# Shaping a minibinder against a trifolitoxin immunity protein

The target is a trifolitoxin immunity protein from Nocardia, or possibly one domain of it. Its binding site mixes helices and loops, with charged, polar and aromatic side chains. The binder has 82 residues.

Target: MTPSEGRRIVVDGDRVIRPRAGAFVHDLLDYFAEIEWCGAPRLLATTEDRETLTHISGYTDPPTLTDAALIAAARLVREFHDATAGHPLSGTDEVVCHNDLAPKNTVYRDDAHPIAFIDWDWAAPGRRIDDLAHMCWQFLNLGPTVTDTHEAGRQMGLICAAYGIAIEPPELIDRILWWQDRCVRGIESDAAQTTVGVPDWIRRASGWVVEARGVLAGAMWEYSHQ

Starting binder: MLELLRELLKELEEILKEFDDGEDDELEELMDMYNDFMENGDPNDPDYEKKLNYLMRRIQQFIQSPNIAEKIRRKRERERRR

The predicted pose of the binder on its target:
């Protein structure tokens, strides 16, 4: 089976058939099922190279992400973080992180209300701030297409407040930069041996975050101290 | 904003070079959406800017996904083993 064939996802009624995730992810999904947390698919079956999950009906990646949608998504993140805090799955870290939080991996229903996350393939022990930083980067689309930097910073503050954590703005912004650098380095690990150009767009998003840092931090601070 | 969309397309096209036709359903969907917008998008549509921004967000998520970085890495490893 080629790598591209291994990525094929098939939706069949109330089931999703996709490439098999590792044992850690299966243990995590089984734990979510055991505690009846409804924000993730259920693992129904595995084969050597495939897995079958419940299909969570709804849509992903709505055209508009309102404050209400961001708040609800942040609270959903807090739920699974708390469920895994202190659990053996988190090892010596704070929680289990999804590590790929994005609108494309979020299932929404009526009025763009998020009810679940999908694609847990990258889940691993980590820190609460790791998922919050990734969420901020992807849900707010932090990068050159942002037209209102102060509004983006306000929404970063809104996400942190809805999650219920006091994070210093520079720490969150540094973690966003860390994610961006990690993505670039993952692609470039073989750059001298590939024909794919370096993903200049991710570097442009990082450059934007560096330039926007003061406004983002200031707007986050204002939100928290209003 | 059209200039930024064209720049995103350049990155998407570089990623496309790593995959044979039909290897990635999401990539093909995004290319189809881009081509449709550029051919049929109507600047007089009151929703034109909203549609443009949505397409750019969809492409950005794809480019920035750890899944796409992993797909590229695995394809390069497969080609080295040949």
């Amino acid at each position: 089976m080629t790598p591209s064939e291994g990525r094929r996802i098939v939706v069949d009624g109330d089931r999703v058939i996709r490439p098999r995730a590792g044992a850690f992810v299966h243990d995590l999904l089984d734990y979510f099922a055991e505690i009846e947390w409804c924000g993730a698919p259920r693992l129904l079956a595995t084969t050597e190279d495939r897995e079958t999950l419940t299909h969570i009906s709804g849509y992903t990646d709505p055209p508009t992400l309102t404050d209400a949608a961001l708040i609800a998504a942040a609270r959903l993140v807090r739920e699974f973080h708390d469920a895994t805090a202190g659990h053996p799955l988190s090892g010596t870290d704070e929680v289990v992180c999804h590590n790929d939080l994005a609108p494309k991996n979020t299932v929404y229903r009526d009025d763009a209300h998020p009810i679940a996350f999908i694609d847990w393939d990258w889940a691993a022990p980590g820190r609460r701030i790791d998922d919050l930083a990734h969420m901020c980067w992807q849900f707010l689309n932090l990068g050159p297409t942002v037209t209102d930097t102060h509004e983006a910073g306000r929404q970063m503050g809104l996400i942190c407040a809805a999650y219920g954590i006091a994070i210093e703005p520079p720490e969150l912004i540094d973690r966003i930069l860390w994610w961006q650098d990690r993505c670039v380095r993952g692609i470039e690990s073989d750059a001298a041996q590939t024909t794919v150009g370096v993903p200049d767009w991710i570097r442009r998003a990082s450059g934007w975050v560096v330039e926007a840092r003061g406004v983002l931090a200031g707007a986050m601070w204002e939100y928290s101290h209003q | 904003m059209l200039e930024l969309l064209r720049e995103l397309l350049k990155e998407l096209e570089e990623i496309l070079k790593e995959f044979d036709d039909g290897e990635d359903d999401e990539l093909e969907e995004l290319m189809d959406m881009y081509n449709d917008f550029m051919e049929n998008g109507d600047p007089n549509d009151p929703d034109y800017e909203k549609k443009l921004n949505y397409l750019m967000r969809r492409i950005q998520q794809f480019i920035q996904s750890p899944n796409i970085a992993e797909k590229i890495r695995r394809k390069r490893e497969r080609e080295r083993r040949r």

Every structure here is modeled, so every effect on binding is a prediction rather than a measurement. Each mutant is compared with the parent sequence, the best binder so far. Mutations are always in the binder, and the residues they contact are the target's. Because mutations arrive in groups, explanations are inferences.

## p.Glu7Asn/p.Glu26Asp/p.Asn67Leu

What happens when three polar contacts change together? Glu7 and Glu26 form salt bridges with target Arg204 and Lys104, while Asn67 hydrogen-bonds to Asp119 and Trp122. The mutant is predicted to bind far worse. No reliable bound arrangement emerges, so its contacts cannot be read, although leucine's side chain could not supply those hydrogen bonds.

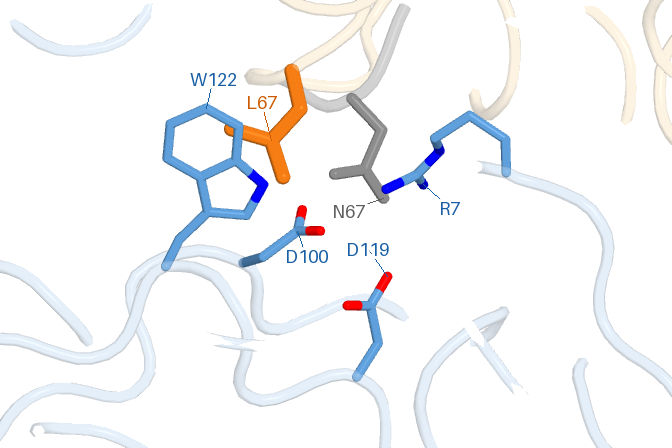
p.Asn67Leu overlaid on the parent pose near target Asp119 and Trp122, with the old side chain gray, the new one orange and target residues blue. Each close-up shows one of several predicted models, with close polar atoms joined by dashes; the text follows the consensus of the predictions, so the two can differ.

## p.Arg57Glu/p.Arg58Gly/p.Arg78Lys

How much do these arginines matter? In helix 3, Arg57 and Arg58 both pair with target Asp61, while Arg78 in helix 4 grazes Pro3. The mutations are predicted to impair binding. Glu57 hydrogen-bonds to target Asn141, but both salt bridges vanish, probably leaving Asp61 poorly compensated.

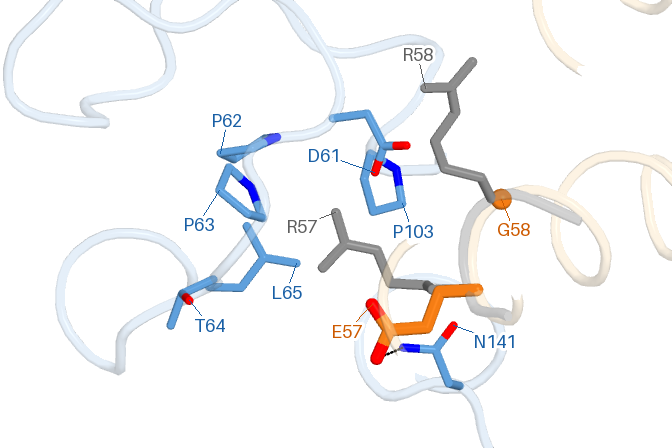
p.Arg57Glu/p.Arg58Gly with target Asp61, Pro62 and Asn141.

## p.Leu8Tyr/p.Glu11Gln/p.Ser65Pro

What about helix 1 and a loop? Leu8 and Glu11 rest against target Trp201, Glu11 also bonds to Asp200's backbone, and loop residue Ser65 brushes Asp100 and Lys104. Predicted binding is far worse. Tyr8 and Gln11 still meet Trp201, but the backbone bond is gone. Pro65 lies against target Cys183, Ile187 and Ile202, suggesting a repositioned loop.

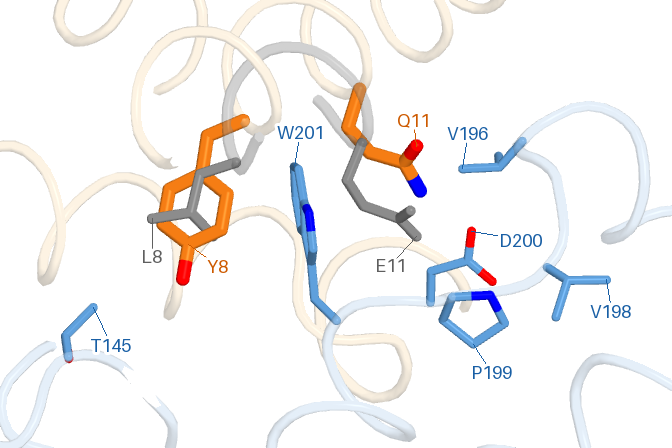
p.Glu11Gln/p.Leu8Tyr with target Pro199, Asp200 and Trp201.

## p.Met1Thr/p.Gln61Trp/p.Ile63Met

Is there room for tryptophan in helix 3? Gln61 hydrogen-bonds to target Asp61 and the Lys104 backbone, while Met1 and Ile63 make only glancing contacts. These mutations are predicted to diminish binding sharply. Trp61 bonds to the target Gln138 backbone instead, and binder Arg57 loses its salt bridge. The bulky ring may disrupt this polar network.

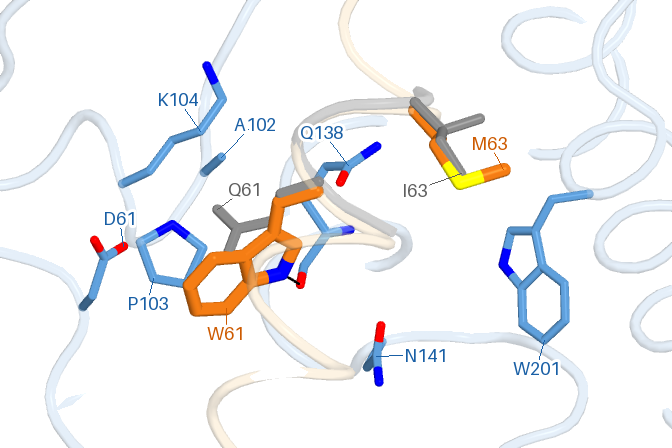
p.Gln61Trp/p.Ile63Met with target Asp61, Lys104, Gln138 and Trp201.

## p.Glu14Gln/p.Gln61Tyr/p.Asn67Val

Does a smaller ring fare differently? Glu14 has no lasting contact, Gln61 links target Asp61 and Lys104, and Asn67 bonds to Asp119 and Trp122. This mutant is also predicted to bind far worse. Tyr61 switches to the target Gln138 backbone, and Val67 touches Trp122 without hydrogen bonding. Either change could be responsible.

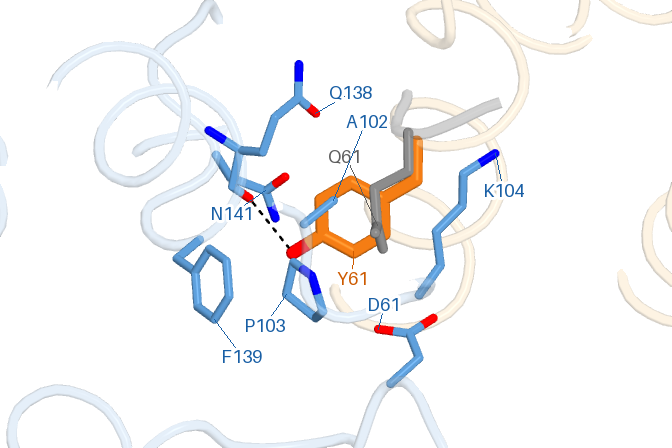
p.Gln61Tyr with target Asp61, Lys104 and Gln138.

## p.Glu11Lys/p.Gln60Phe/p.Asn67His

Can aromatic rings replace these amides? Gln60 hydrogen-bonds to target Thr145 and Trp201, Asn67 bonds to Asp119 and Trp122, and Glu11 sits against Pro199 and Trp201. Predicted binding is essentially unchanged, and the parent sequence stays. Lys11 keeps little contact, but His67 preserves asparagine's hydrogen bonds. Phe60 lies against Thr145 and Trp201, perhaps substituting surface contact for polar bonds.

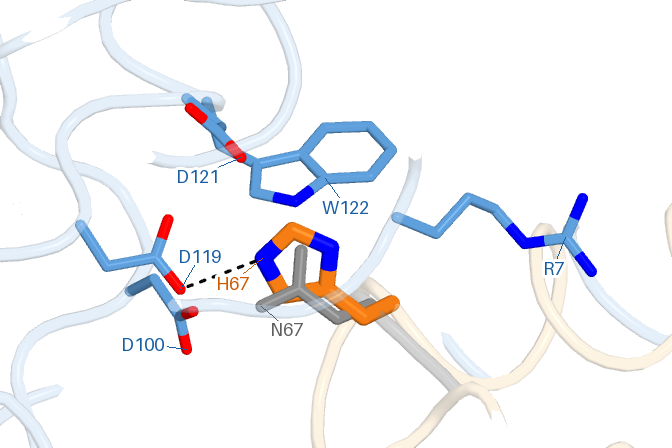
p.Asn67His with target Asp119, Asp121 and Trp122.

## p.Gln60Leu/p.Ala69Asp/p.Arg74His

What about leucine at position 60? Gln60 bonds to target Thr145 and Trp201. In helix 4, Ala69 touches target Ile187 and Arg74 has no stable partner. The mutant is predicted to bind worse. Although His74 bonds to target Arg7, Leu60 makes only faint contact, and Asp69 approaches target Asp190, which probably repels it.

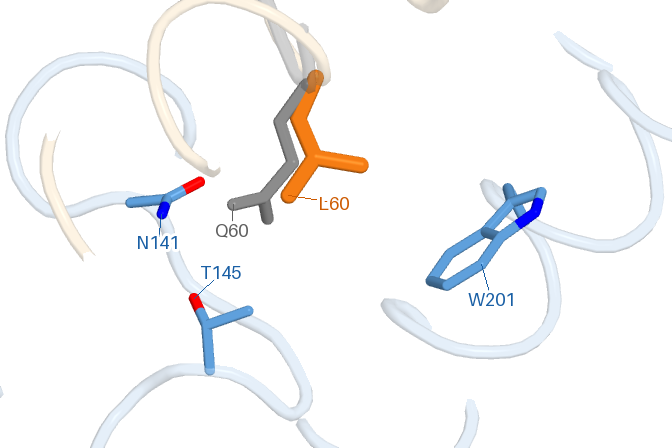
p.Gln60Leu with target Asn141, Thr145 and Trp201.

## p.Pro66Ile/p.Asn67Lys/p.Arg76Gln

How adaptable is the start of helix 4? Pro66 nestles against target Asp100 and Trp122, Asn67 bonds to Asp119 and Trp122, and Arg76 skims Gln193 and Thr194. The mutations are predicted to diminish binding. Ile66 moves to target Cys183, while Lys67 pairs with Asp119 but approaches the positive Arg18. Weaker engagement of Trp122 is a plausible cause.

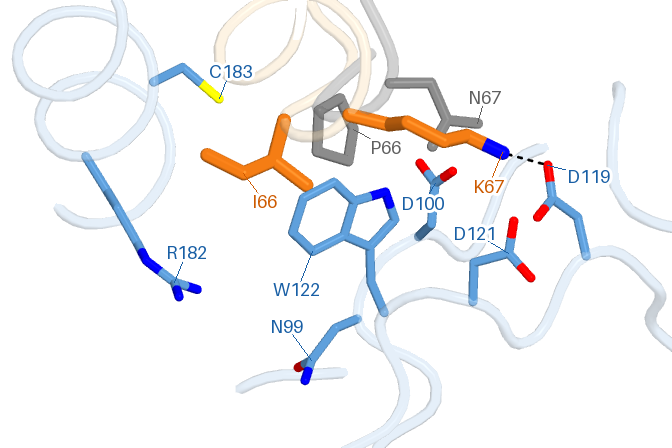
p.Asn67Lys/p.Pro66Ile with target Asp100, Asp119, Trp122 and Cys183.

## p.Glu23Tyr/p.Glu26Asp/p.Lys71Glu

What does rearranging charges do? Glu26 in helix 2 pairs with target Lys104, Glu23 just reaches Ser4, and Lys71 has no regular partner. The predicted effect is neutral, so the parent sequence remains. Tyr23 and the shorter Asp26 hold no contacts, while Glu71 pairs with target Arg7. The Lys104 bridge seems dispensable, or the new one offsets its loss.

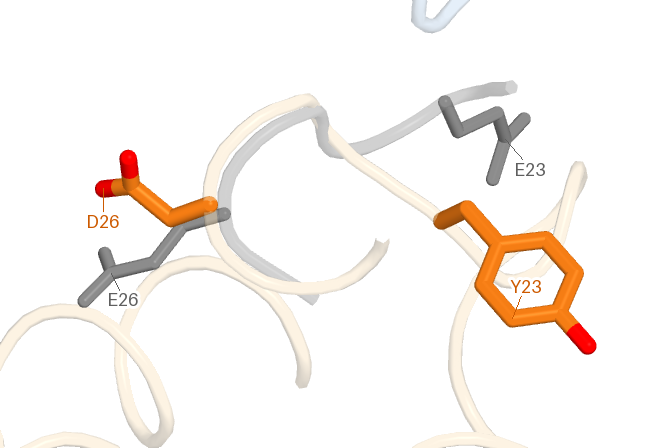
p.Glu23Tyr/p.Glu26Asp with the old binder overlaid on the new pose and no target residue near enough to draw.

## p.Ile72Ala/p.Arg76Asn/p.Arg80Leu

Does helix 4 need its long side chains? Ile72 and Arg76 lightly contact the target loop around Thr194 and Val196, and Arg80 pairs with Asp190. Binding is predicted to stay about level, and the parent sequence stands. Ala72 and Asn76 settle against the loop while Leu80 loses the bridge, suggesting some latitude here.

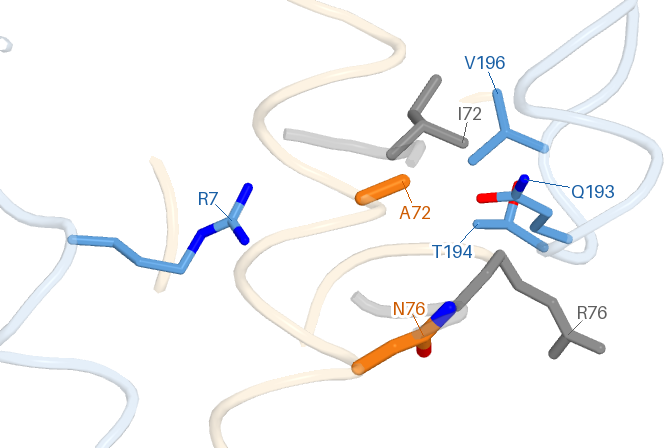
p.Arg76Asn/p.Ile72Ala with target Thr194 and Val196, the old binder overlaid on the new pose.

## p.Asp25Glu/p.Asn53Arg/p.Met56Ile

Does extra reach matter? Asp25 in helix 2 and Asn53 in helix 3 have no lasting partners, and Met56 touches target Thr145. The mutations are predicted to improve binding, and this mutant becomes the parent sequence. Glu25 forms a salt bridge with target Arg8, Arg53 hydrogen-bonds to Thr147 and the Thr145 backbone, and Ile56 keeps the Thr145 contact. The longer side chains probably span gaps their predecessors could not.

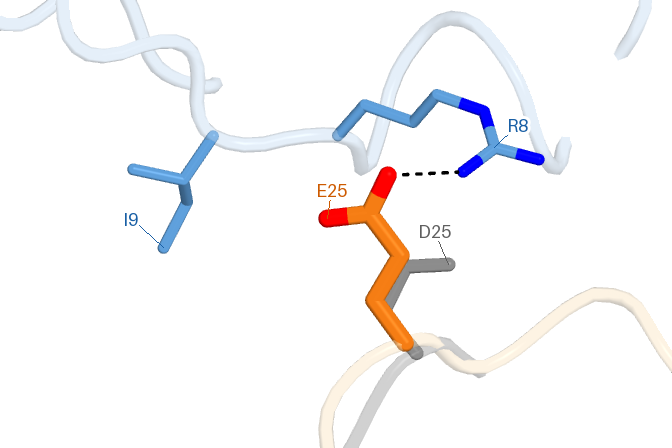
p.Asp25Glu with target Arg8 and Ile9.

## p.Glu11Leu/p.Tyr54Phe/p.Ile63Gly

What if these side chains are pared down? Glu11 now pairs with target Arg204, Tyr54 bonds to Asp61's backbone and covers Pro62 and Pro63, and Ile63 meets Val198 and Trp201. This combination is predicted to impair binding. Leu11 cannot form the bridge, Phe54 lacks the bonding hydroxyl, and Gly63 gives up hydrophobic contact. Each loss may contribute.

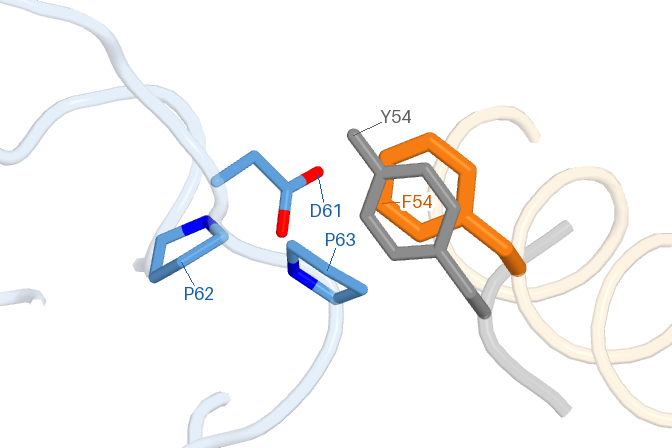
p.Tyr54Phe with target Asp61, Pro62 and Pro63.

## p.Tyr54Arg/p.Arg57Val/p.Ile72Val

Can the arginine move along helix 3? Tyr54 and Arg57 both engage the target's Asp61 loop, and Ile72 contacts Gln193 and Val196. The mutant is predicted to bind worse. Arg54 keeps the backbone bond but forms no salt bridge, Val57 touches only target Asn141, and Val72 loosens its contacts. The charge's placement seems to matter.

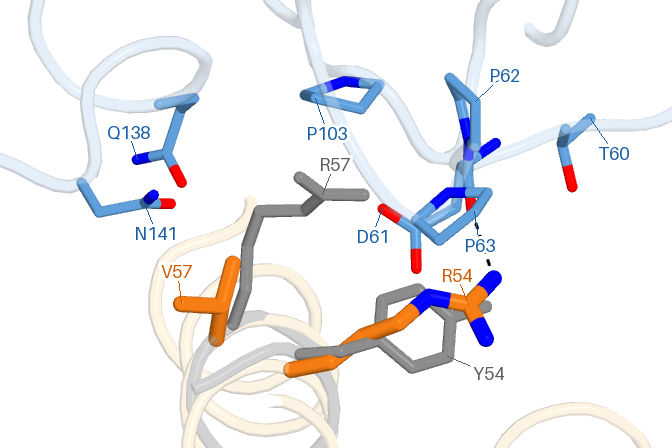
p.Tyr54Arg/p.Arg57Val with target Asp61, Pro63 and Asn141.

## p.Glu26Trp/p.Arg57Met/p.Pro66Phe

How do large hydrophobic residues fare? Glu26 and Arg57 pair with target Lys104 and Asp61, and Pro66 adjoins Asp100 and Trp122. A steep drop in binding is predicted. Both salt bridges disappear, Phe66 reaches target Trp179 and Arg182, and the binder shifts. The added bulk may displace it just as Arg57's anchoring is lost.

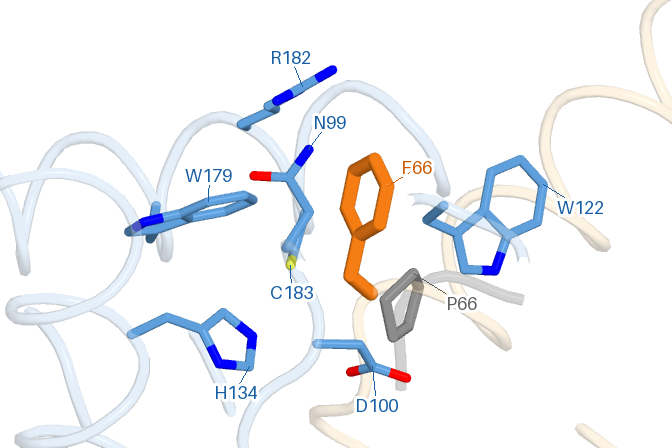
p.Pro66Phe with target Trp122, Trp179 and Arg182.

## p.Glu23Asp/p.Gln61Gly/p.Phe62Tyr

What if position 61 has no side chain? Gln61 bonds to target Asp61 and Lys104, Glu23 now bonds to Ser4, and Phe62 has no persistent contact. The mutations are predicted to diminish binding. Gly61 and Asp23 lose those bonds, and Tyr62 adds none. Since tryptophan and tyrosine at 61 also accompany losses, glutamine's particular hydrogen bonds probably matter.

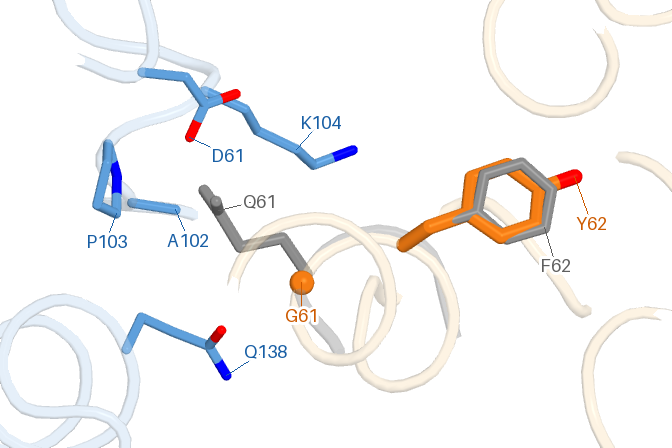
p.Gln61Gly/p.Phe62Tyr with target Asp61, Lys104 and Gln138.

## p.Met1Leu/p.Asn67Asp/p.Arg76Ala

What does an acid do at position 67? In this parent sequence, Asn67 touches target Trp122 without a hydrogen bond, Met1 contacts Thr147, and Arg76 bonds to Gln193. The mutations are predicted to boost binding, and all are kept. Leu1 retains Thr147, Ala76 meets target Ala192, and Asp67 hydrogen-bonds to Trp122. That bond may help, but Asp67 also nears the negative Asp100, so the contacts do not fully explain the gain.

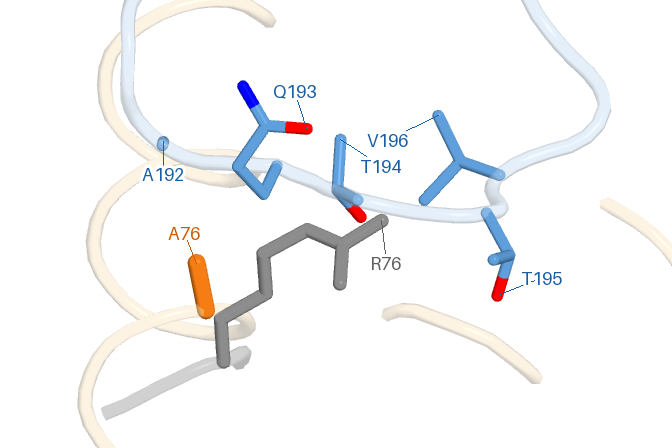
p.Arg76Ala with target Ala192, Gln193 and Thr194.

## The resulting binder

The best design carries p.Met1Leu/p.Asp25Glu/p.Asn53Arg/p.Met56Ile/p.Asn67Asp/p.Arg76Ala. It is predicted to bind far better than the starting binder, with a confidently modeled interface.

Final binder: LLELLRELLKELEEILKEFDDGEDEELEELMDMYNDFMENGDPNDPDYEKKLRYLIRRIQQFIQSPDIAEKIRRKAERERRR

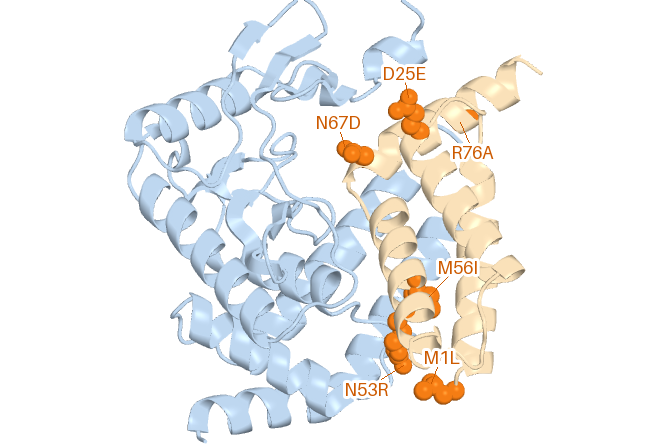
The whole final complex, with the target pale blue, the binder pale orange and side chains that differ from the start as orange spheres.

## What this target wants

The predictions favor a polar network between binder helix 3 and the target's Asp61 loop: Tyr54 with its hydroxyl, positive Arg57 and Arg58, and hydrogen-bonding Gln61. Every mutant that replaces one of these is predicted to bind worse, though none tests it alone.

Around target Trp201, the models favor hydrophobic contact from binder Leu8, Leu12, Ile15 and Ile63, with glutamine or possibly phenylalanine at 60. Beside target Trp122, they favor Pro66 and a hydrogen-bonding residue at 67, such as aspartate, asparagine or histidine. At the edges, long side chains such as Glu25 and Arg53 reach target Arg8 and Thr147, while binder position 76 can be small.

The predictions argue against aromatic rings or glycine at binder position 61, losing the positive charge at 57, bulky residues at 66, leucine, valine or lysine at 67, and an acid at 69 near target Asp190.